The target is a bacterial DUF6922 domain-containing protein: MEFNKNLFWDVQVETLDLEKHARFIIERVVSRGNRQDWQLLKRVYGKERIRDEAVRIRSLDKKTVSFLSVYLGLEKAEFRCCS

The starting binder is a nanobody: EVQLVESGGGLVQAGGSLRLSCAASGFTFSINVMTWYRQAPGKEREWVAAILSGGSTNYADSVKGRFTISRDNSKNTVYLQMNSLKPEDTAVYYCNVIMIDSSGRLVEYWGQGTQVTVSS

Modelled complex:
Amino acid sequence: MEFNKNLFWDVQVETLDLEKHARFIIERVVSRGNRQDWQLLKRVYGKERIRDEAVRIRSLDKKTVSFLSVYLGLEKAEFRCCS
Amino acid sequence: EVQLVESGGGLVQAGGSLRLSCAASGFTFSINVMTWYRQAPGKEREWVAAILSGGSTNYADSVKGRFTISRDNSKNTVYLQMNSLKPEDTAVYYCNVIMIDSSGRLVEYWGQGTQVTVSS
């Protein structure tokens, strides 16, 4: 049974814009989302856009960086959070 | 309740054109991505084109230059203009929305699909 989690509890959801706030949305989903959120995120942005935004995220935990590194085919040093 | 209703499918000769429509209801059209998918018999559902609420578009390589996705926010409707159709474009075409709902979750809805058949 999956629980409905609010990924954006700290903002007014109606102010979010999928294009303008892509990096913020991507960060929240990869850090806090479940597998379904991740599958939907990939369909919203695509691999290329996720790569472009993810490398510019300032702070990601080790597990998230490892996951993204494998998914994107990038070295950990290519991420801003880790260089 | 979110509903997506596709229309505009049919039988067309190769080289012809069709315009699909997806009428949406039950959500604010402003915070979402609308996507067309297609599924040919015996194949997995394939991503075709997407349009974000801000107007940015993206296309699968197989349809670039032939298909155009557009939206009319005043009518809550997304369109897929399909030109230079090929027999391999034959499929059921599905409208899809991914949105952030009022509880801050990513959610997804599908339409029933509309059949497109391209004869050679």
């Amino acid at each position: 049974m999956e629980f409905n989690k609010n990924l954006f509890w700290d903002v007014q959801v109606e102010t979010l814009d999928l294009e303008k706030h892509a990096r913020f949305i991507i960060e929240r989903v990869v850090s806090r989302g479940n597998r379904q959120d991740w599958q939907l995120l990939k369909r919203v942005y695509g691999k290329e856009r996720i790569r472009d935004e993810a490398v510019r995220i300032r702070s990601l935990d080790k597990k998230t960086v490892s996951f993204l590194s494998v998914y994107l085919g990038l070295e950990k040093a290519e991420f801003r959070c880790c260089s | 309740e979110v509903q997506l209703v596709e229309s505009g499918g049919g039988l067309v000769q190769a080289g012809g054109s069709l315009r699909l429509s997806c009428a949406a209801s039950g959500f604010t059209f402003s915070i979402n991505v609308m996507t067309w998918y297609r599924q040919a018999p015996g194949k997995e559902r394939e991503w075709v084109a997407a349009i974000l609420s801000g107007g940015s578009t993206n296309y699968a390589d197989s349809v670039k230059g032939r298909f155009t996705i557009s939206r009319d926010n005043s009518k809550n409707t997304v369109y897929l203009q399909m030109n230079s159709l090929k027999p391999e474009d034959t499929a059921v075409y599905y409208c899809n929305v991914i949105m952030i709902d009022s509880s801050g979750r990513l959610v997804e809805y599908w339409g029933q699909g509309t059949q497109v058949t391209v004869s050679s």

The site joins the target's loops from Asn4 to Phe8 and Leu16 to Lys20 with helical residues including Val13, Asp37, Leu40, Arg43 and Val44, mixing hydrophobic surface with charged groups. The nanobody meets it with all three binding loops (CDR1, CDR2 and CDR3) and its framework. Residues are numbered sequentially along each chain, without an antibody numbering scheme.

Every structure here is a computed model, and every binding outcome is a prediction drawn from such models rather than a measurement. Each mutant is built on the best design so far, the baseline, and compared with it.

The substitution p.Asn32Gly removes a CDR1 side chain that only grazes the target's Leu18. Is it an upgrade? No, it is predicted to be more of a sidegrade, and the baseline stays. Glycine remains at the edge of Leu18, and although new contacts appear, including one from binder Phe29 to target Glu14, they bring no net benefit. The asparagine side chain probably contributes little.

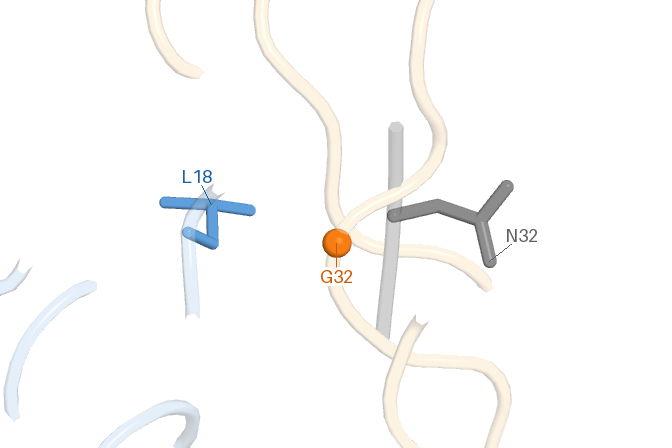
The p.Asn32Gly substitution near target Leu18, with the old side chain gray, the new residue orange and the target blue. Throughout, dashed lines are the polar contacts of just the one model drawn; some don't hold up in repeat predictions, and the text doesn't count them.

In p.Ile98Leu/p.Ile100Val/p.Asp101Phe, all the changes fall in CDR3. Ile98 rests against the target's Leu40 and Val44, Ile100 against its Phe8, Val13 and Leu18, while Asp101 brushes Val13. Is this mutant a stronger or weaker binder than the baseline? Far weaker, by prediction, with no reliable docked arrangement. Even conservative hydrophobic swaps alter shape and might spoil a close fit, but the new phenylalanine could equally be responsible.

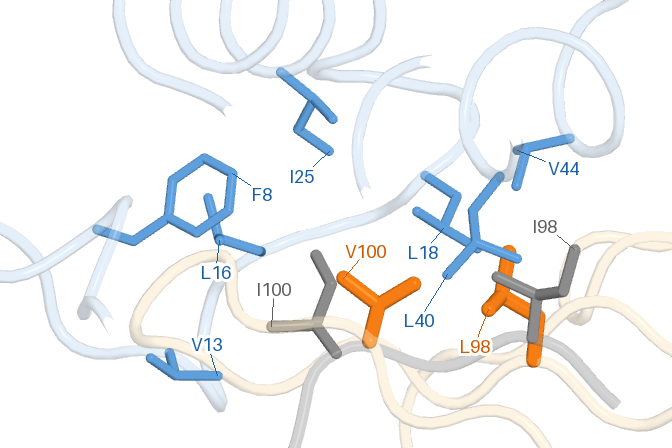
The p.Ile98Leu and p.Ile100Val substitutions laid onto the baseline pose, near target Phe8, Val13, Leu18, Leu40 and Val44.

Is p.Ile98Trp, which changes only the isoleucine lying on the target's Leu40 and Val44, tolerated without loss of affinity? No, predicted affinity drops, and the binder's placement becomes uncertain. Tryptophan is hydrophobic too, but its broad, rigid ring probably cannot fit where a compact branched chain sits against the helix.

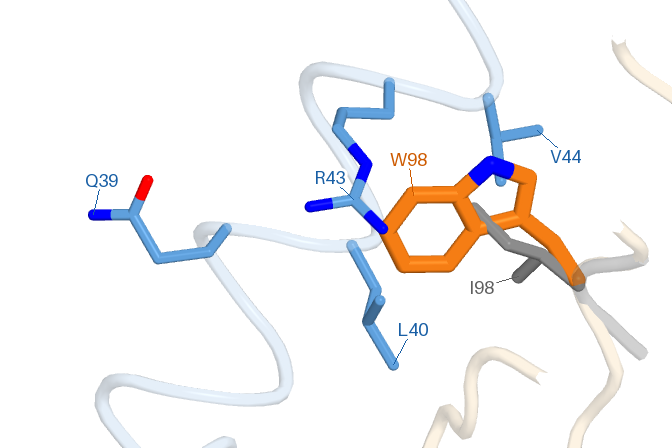
The p.Ile98Trp substitution laid onto the baseline pose, beside target Gln39, Leu40, Arg43 and Val44.

Consider p.Ile31Val/p.Gly55Tyr/p.Arg105Gln. Ile31 in CDR1 touches the target's Glu14, and Gly55 in CDR2 skims its Glu19. Arg105 in CDR3 lies along target Lys5, hydrogen-bonds to its backbone and forms a salt bridge with target Asp37. Does this mutant weaken or strengthen binding? Neither; predicted binding is steady, and the baseline stands. Val31 contacts target Leu16, Tyr55 finds no lasting partner, and Gln105 keeps only the hydrogen bond. The salt bridge seems dispensable, unless the other substitutions mask its loss.

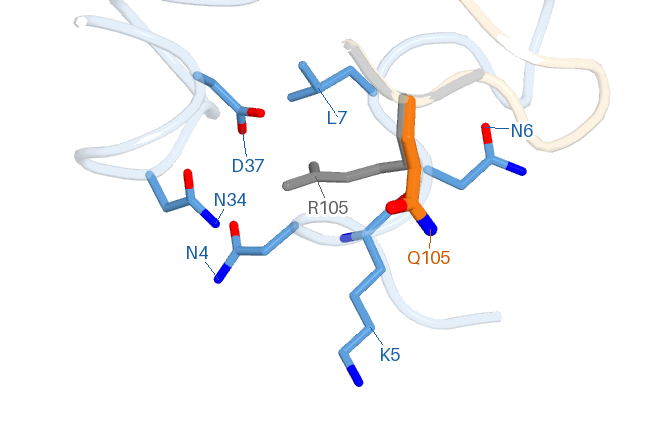
The p.Arg105Gln substitution with target Asn4, Lys5, Asn6, Leu7 and Asp37.

What verdict would you give p.Val33Leu/p.Gly54His/p.Ile98Tyr? Val33 in CDR1 leans on the target's Val44, Gly54 in CDR2 just reaches its Glu19, and Ile98 covers its Leu40 and Val44. The verdict is unfavourable: predicted binding goes down, and no dependable complex emerges. Enlarging both Val33 and Ile98 may crowd their shared partner, though no single substitution can be blamed.

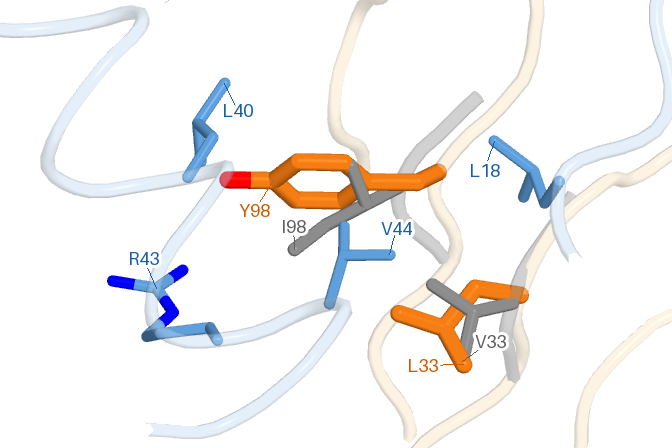
The p.Val33Leu and p.Ile98Tyr substitutions laid onto the baseline pose, near target Leu18, Leu40, Arg43 and Val44.

The mutant p.Ile98Phe/p.Ile100Leu/p.Glu108Pro replaces both isoleucines that cover the target's hydrophobic surface from Phe8 across to Val44. It also replaces Glu108 in CDR3, which touches target Leu40 and pairs with target Arg43. Is it an upgrade? No, it is a large predicted downgrade, without a trustworthy pose. The reshaped side chains may fit poorly, or proline may distort the loop by restricting its backbone.

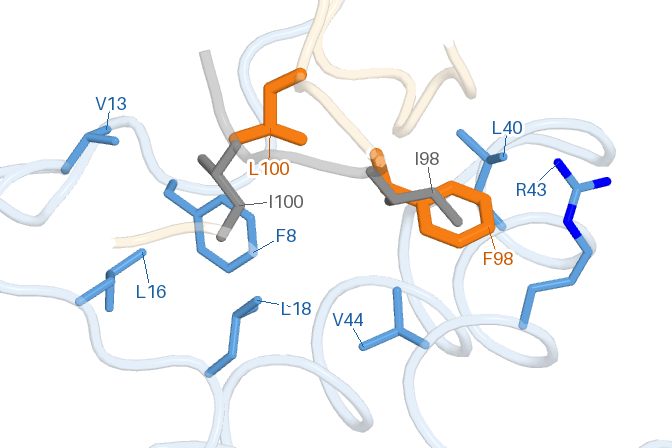
The p.Ile98Phe and p.Ile100Leu substitutions laid onto the baseline pose, near target Phe8, Val13, Leu18, Leu40 and Val44.

With p.Asn32Arg, a long cationic chain replaces the asparagine at the fringe of the target's Leu18. Is this binder stronger or weaker than the baseline? It is predicted to be weaker, and its position on the target is unresolved. Since glycine is tolerated here, the likelier problem is added bulk or charge, rather than loss of the asparagine.

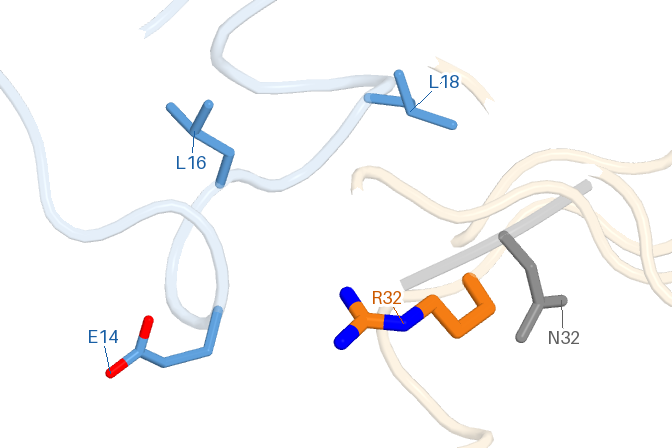
The p.Asn32Arg substitution near target Glu14, Leu16 and Leu18.

In p.Leu52Tyr/p.Ser103Thr/p.Arg105Tyr, CDR2 gives up a leucine resting on the target's Leu18 and Glu19. CDR3 changes at Ser103, which has a backbone hydrogen bond with target Asn6, and at Arg105, the partner of target Lys5 and Asp37. Is this tolerated without loss of affinity? No, affinity is expected to fall, and the model settles on no clear binding mode. Tyrosine might be too bulky at position 52, but this mutant cannot separate the effects.

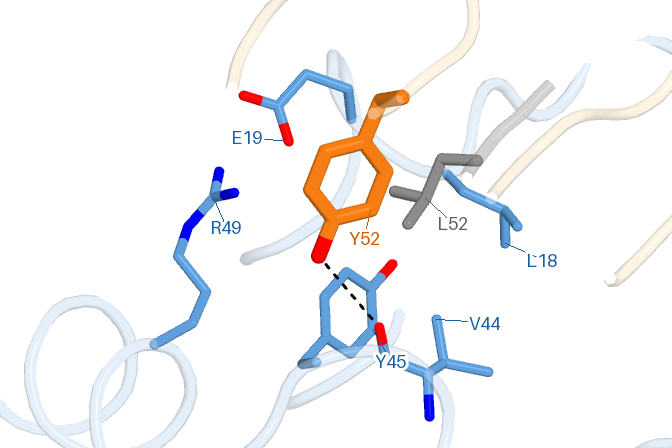
The p.Leu52Tyr substitution with target Leu18, Glu19, Val44, Tyr45 and Arg49.

The substitution p.Glu108Gln neutralizes the residue that touches the target's Leu40 and forms a salt bridge with its Arg43. Does it weaken or strengthen binding? It strengthens predicted binding, and this mutant becomes the baseline. Gln108 keeps the Leu40 contact without the salt bridge. Elsewhere, framework Trp47 meets target Arg43, while binder Ile31 gains contact with target Asp17 and a backbone-to-backbone hydrogen bond with Leu18. A neutral side chain of similar size may cost less to shield from water beside a leucine, letting the binder settle more closely.

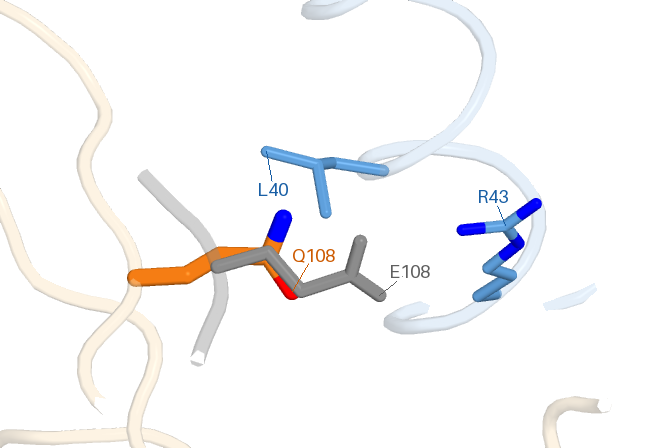
The p.Glu108Gln substitution beside target Leu40 and Arg43.

What verdict would you give p.Arg105Tyr alone, on a baseline where the arginine now rests only against the target's Asn4? Favourable; predicted binding goes up, and the tyrosine is carried forward. Its ring lies along target Asn4, Lys5 and Asn6, and a flat, rigid surface probably covers this loop better than a flexible chain. Binder Ile100 and Leu106 pick up target Leu18 and Leu40 respectively, though binder Ser56 loses a backbone hydrogen bond with Glu19. The earlier loss involving this tyrosine may therefore reflect its companions or the different baseline.

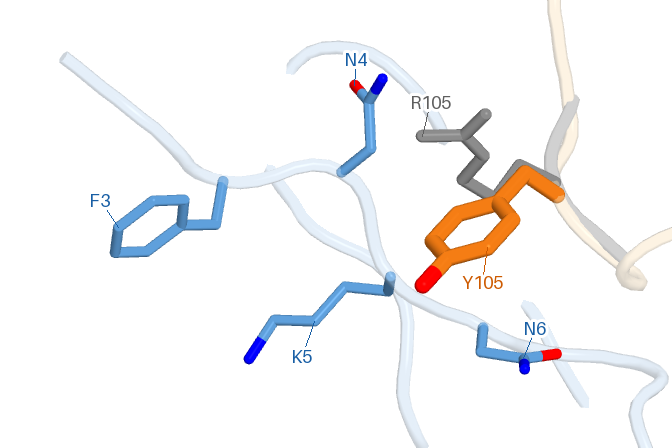
The p.Arg105Tyr substitution with target Phe3, Asn4, Lys5 and Asn6.

Take p.Ile31Thr/p.Val33Thr/p.Gly54Leu. Ile31 currently contacts the target's Asp17 and bonds to the backbone of Leu18, Val33 touches its Leu18 and Val44, and the Gly54 backbone hydrogen-bonds to its Glu19. Is this an upgrade? Yes, a predicted upgrade, and all three substitutions enter the baseline. Thr31 only brushes Asp17, and Thr33, shaped much like valine, keeps Val44. Leu54 retains the hydrogen bond and adds packing against target Glu19 and Lys20, while binder Ser53 gains a backbone bond to Glu19. In CDR3, Leu106 trades target Leu40 for Leu7, and Ile98 and Ile100 lose target Val44 and Ile25 respectively. A firmer CDR2 grip is a plausible explanation, but the credit belongs to the set.

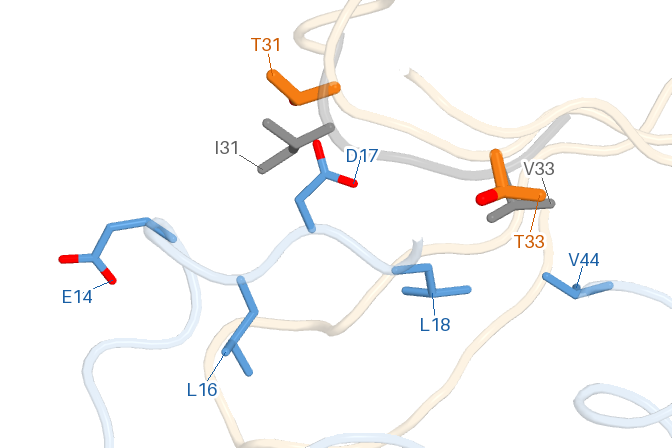
The p.Ile31Thr and p.Val33Thr substitutions near target Glu14, Leu16, Asp17, Leu18 and Val44.

The mutant p.Leu54Phe/p.Gly55His/p.Ser102Thr changes the leucine lying on the target's Glu19 and Lys20, a glycine whose backbone now bonds to Glu19, and a CDR3 serine skirting target Val13. Is it stronger or weaker than the baseline? Much weaker, the model predicts. Phe54 holds Glu19 but lets go of Lys20, His55 loses the hydrogen bond, and Thr102 stays peripheral. A loosened CDR2 turn may be the cause, although no substitution is isolated.

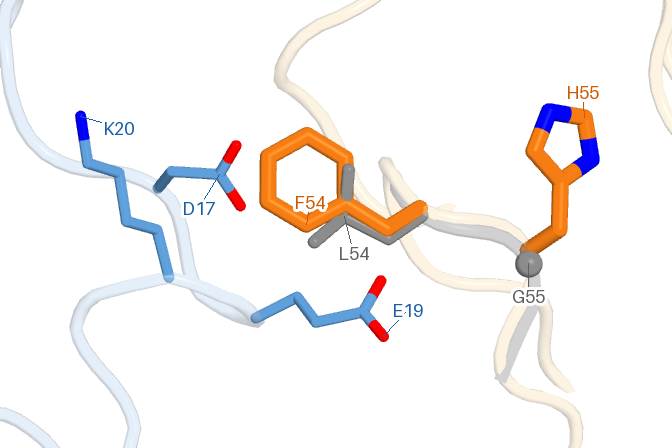
The p.Leu54Phe and p.Gly55His substitutions beside target Asp17, Glu19 and Lys20.

Is p.Ser53His tolerated without loss of affinity, given that this CDR2 serine hydrogen-bonds to the target's Asp17 and, through its backbone, to Glu19? No, predicted affinity falls sharply. Histidine still bonds to Asp17 and presses against it, but the Glu19 bond disappears. So do the hydrogen bonds from binder Gly55 to Glu19 and from binder Asn58 to the backbone of target Lys42 and Arg43. The larger ring probably displaces CDR2, a cost that renewed contact between binder Ile98 and target Val44 does not repay.

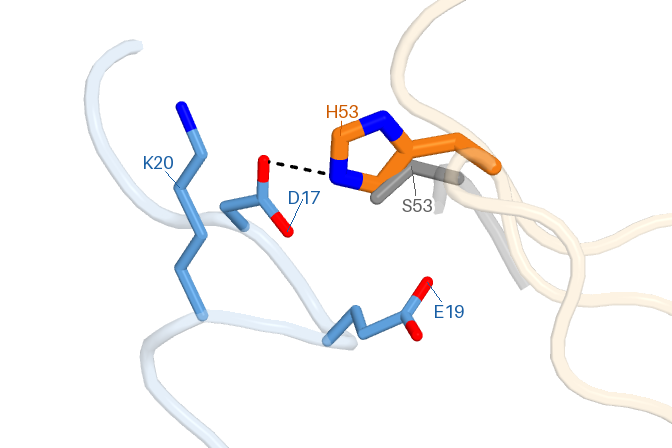
The p.Ser53His substitution beside target Asp17, Glu19 and Lys20.

Does p.Asp101Trp, at a CDR3 position with only a glancing contact to the target's Val13, weaken or strengthen binding? It greatly weakens predicted binding. Tryptophan makes no more of Val13 than aspartate does. Binder Leu106 regains target Leu40, but binder Gly104 loses its backbone pairing with target Phe8, and Tyr105 slips off target Asn6. Asp101 may help shape the loop so that its neighbours can make those contacts.

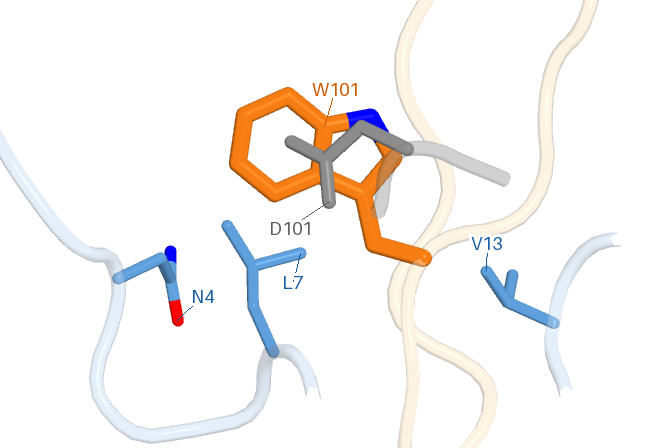
The p.Asp101Trp substitution near target Asn4, Leu7 and Val13.

What verdict would you give p.Gln108Tyr, which replaces the glutamine resting on the target's Leu40 with an aromatic residue? Strongly unfavourable; predicted binding goes far down. Tyrosine still touches Leu40, and binder Leu106 reaches it too, but Leu106 leaves target Asp37 and framework Tyr37 stops packing against target Arg43. Neutrality alone seems insufficient here, perhaps because the bulkier ring shifts the surrounding interface.

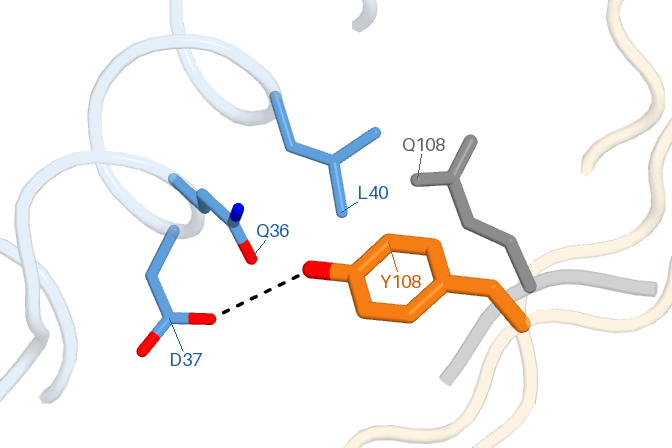
The p.Gln108Tyr substitution with target Gln36, Asp37 and Leu40.

In p.Thr33Asp/p.Ser102Gly/p.Tyr105Phe, the outgoing residues are the threonine on the target's Val44, the serine near its Val13 and the tyrosine along its Asn4, Lys5 and Asn6. Is this an upgrade? No, the prediction is a steep downgrade, with no credible docking. Burying a carboxylate against valine is a likely penalty, though a more flexible CDR3 or the missing tyrosine hydroxyl could also contribute.

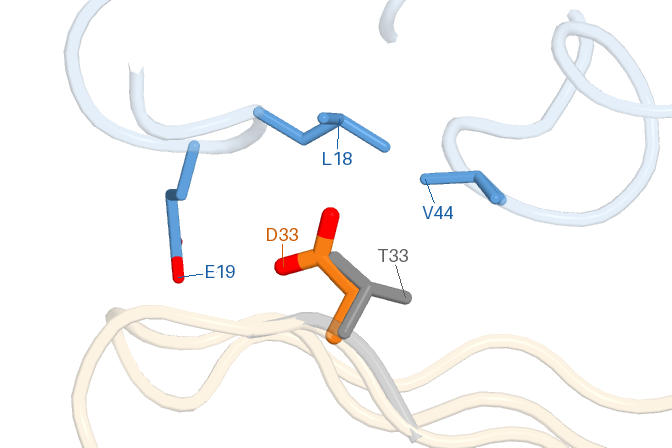
The p.Thr33Asp substitution laid onto the baseline pose, near target Leu18, Glu19 and Val44.

The substitution p.Leu106Lys puts a positive charge in CDR3 where leucine nestles against the target's Leu7 and Asp37. Is the mutant stronger or weaker than the baseline? It is predicted to be far weaker, and cannot be placed reliably. Although Asp37 offers an opposite charge, the surroundings are largely hydrophobic, so lysine probably pays heavily for leaving water while giving up leucine's fit.

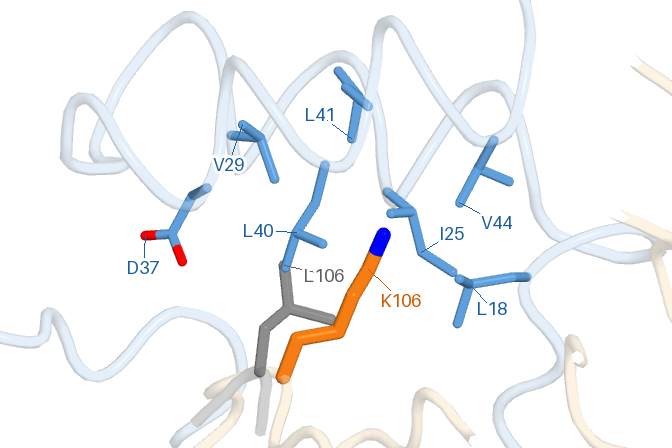
The p.Leu106Lys substitution laid onto the baseline pose, among target Leu18, Ile25, Val29, Asp37, Leu40, Leu41 and Val44.

Is p.Ser53Asn/p.Ile98Phe/p.Ser102Val tolerated without loss of affinity? Ser53 bonds to the target's Asp17 and Glu19, Ile98 sits on its Leu40, and Ser102 lies at the margin of its Val13. The answer is no: much of the predicted affinity is lost, and the pose is uncertain. This agrees with the single mutants that enlarge positions 53 and 98, although the blame cannot be divided here.

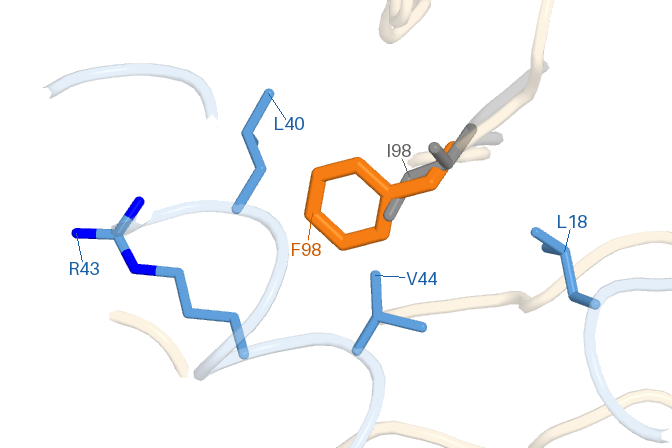
The p.Ile98Phe substitution near target Leu18, Leu40, Arg43 and Val44.

The best design overall is therefore p.Ile31Thr/p.Val33Thr/p.Gly54Leu/p.Arg105Tyr/p.Glu108Gln. It is predicted to bind far better than the starting nanobody, and its interface is modelled with confidence.

Its sequence is: EVQLVESGGGLVQAGGSLRLSCAASGFTFSTNTMTWYRQAPGKEREWVAAILSLGSTNYADSVKGRFTISRDNSKNTVYLQMNSLKPEDTAVYYCNVIMIDSSGYLVQYWGQGTQVTVSS

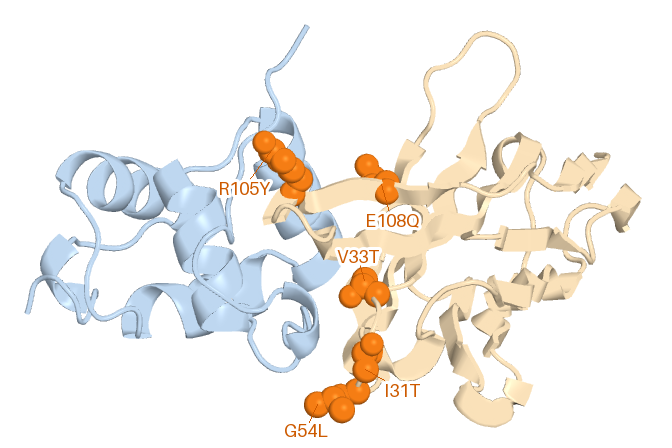
The whole final complex, with the target pale blue, the binder pale orange and the side chains that differ from the start as orange spheres.

What, then, does this target want from a binder? The predictions favour aliphatic CDR3 side chains on its hydrophobic surface: Ile98 on target Leu40, Ile100 on Phe8, Val13, Leu16 and Leu18, and Leu106 on Leu7. They favour tyrosine at binder position 105, along target Asn4 to Asn6, with binder Ser103 and Gly104 making backbone hydrogen bonds to the stretch from Asn6 to Phe8. At binder position 108, neutral glutamine is preferred to either glutamate or tyrosine.

In CDR2, the models favour a small serine at 53 within a turn that hydrogen-bonds to target Glu19, flanked by Leu52 and Leu54 for packing and followed by Gly55 and Ser56. Leu54 is supported only together with Thr31 and Thr33, the latter a compact, uncharged partner for target Val44. Binder Asn58 bonds to the backbone of target Lys42 and Arg43, and framework Tyr37 and Trp47 hold the Arg43 side chain.

The predictions argue against large rings at binder positions 53, 98, 101 and 108, arginine at 32 and lysine at 106. Neither starting salt bridge survives in the best design, so close shape matching and backbone hydrogen bonds appear to matter more here than pairing charges.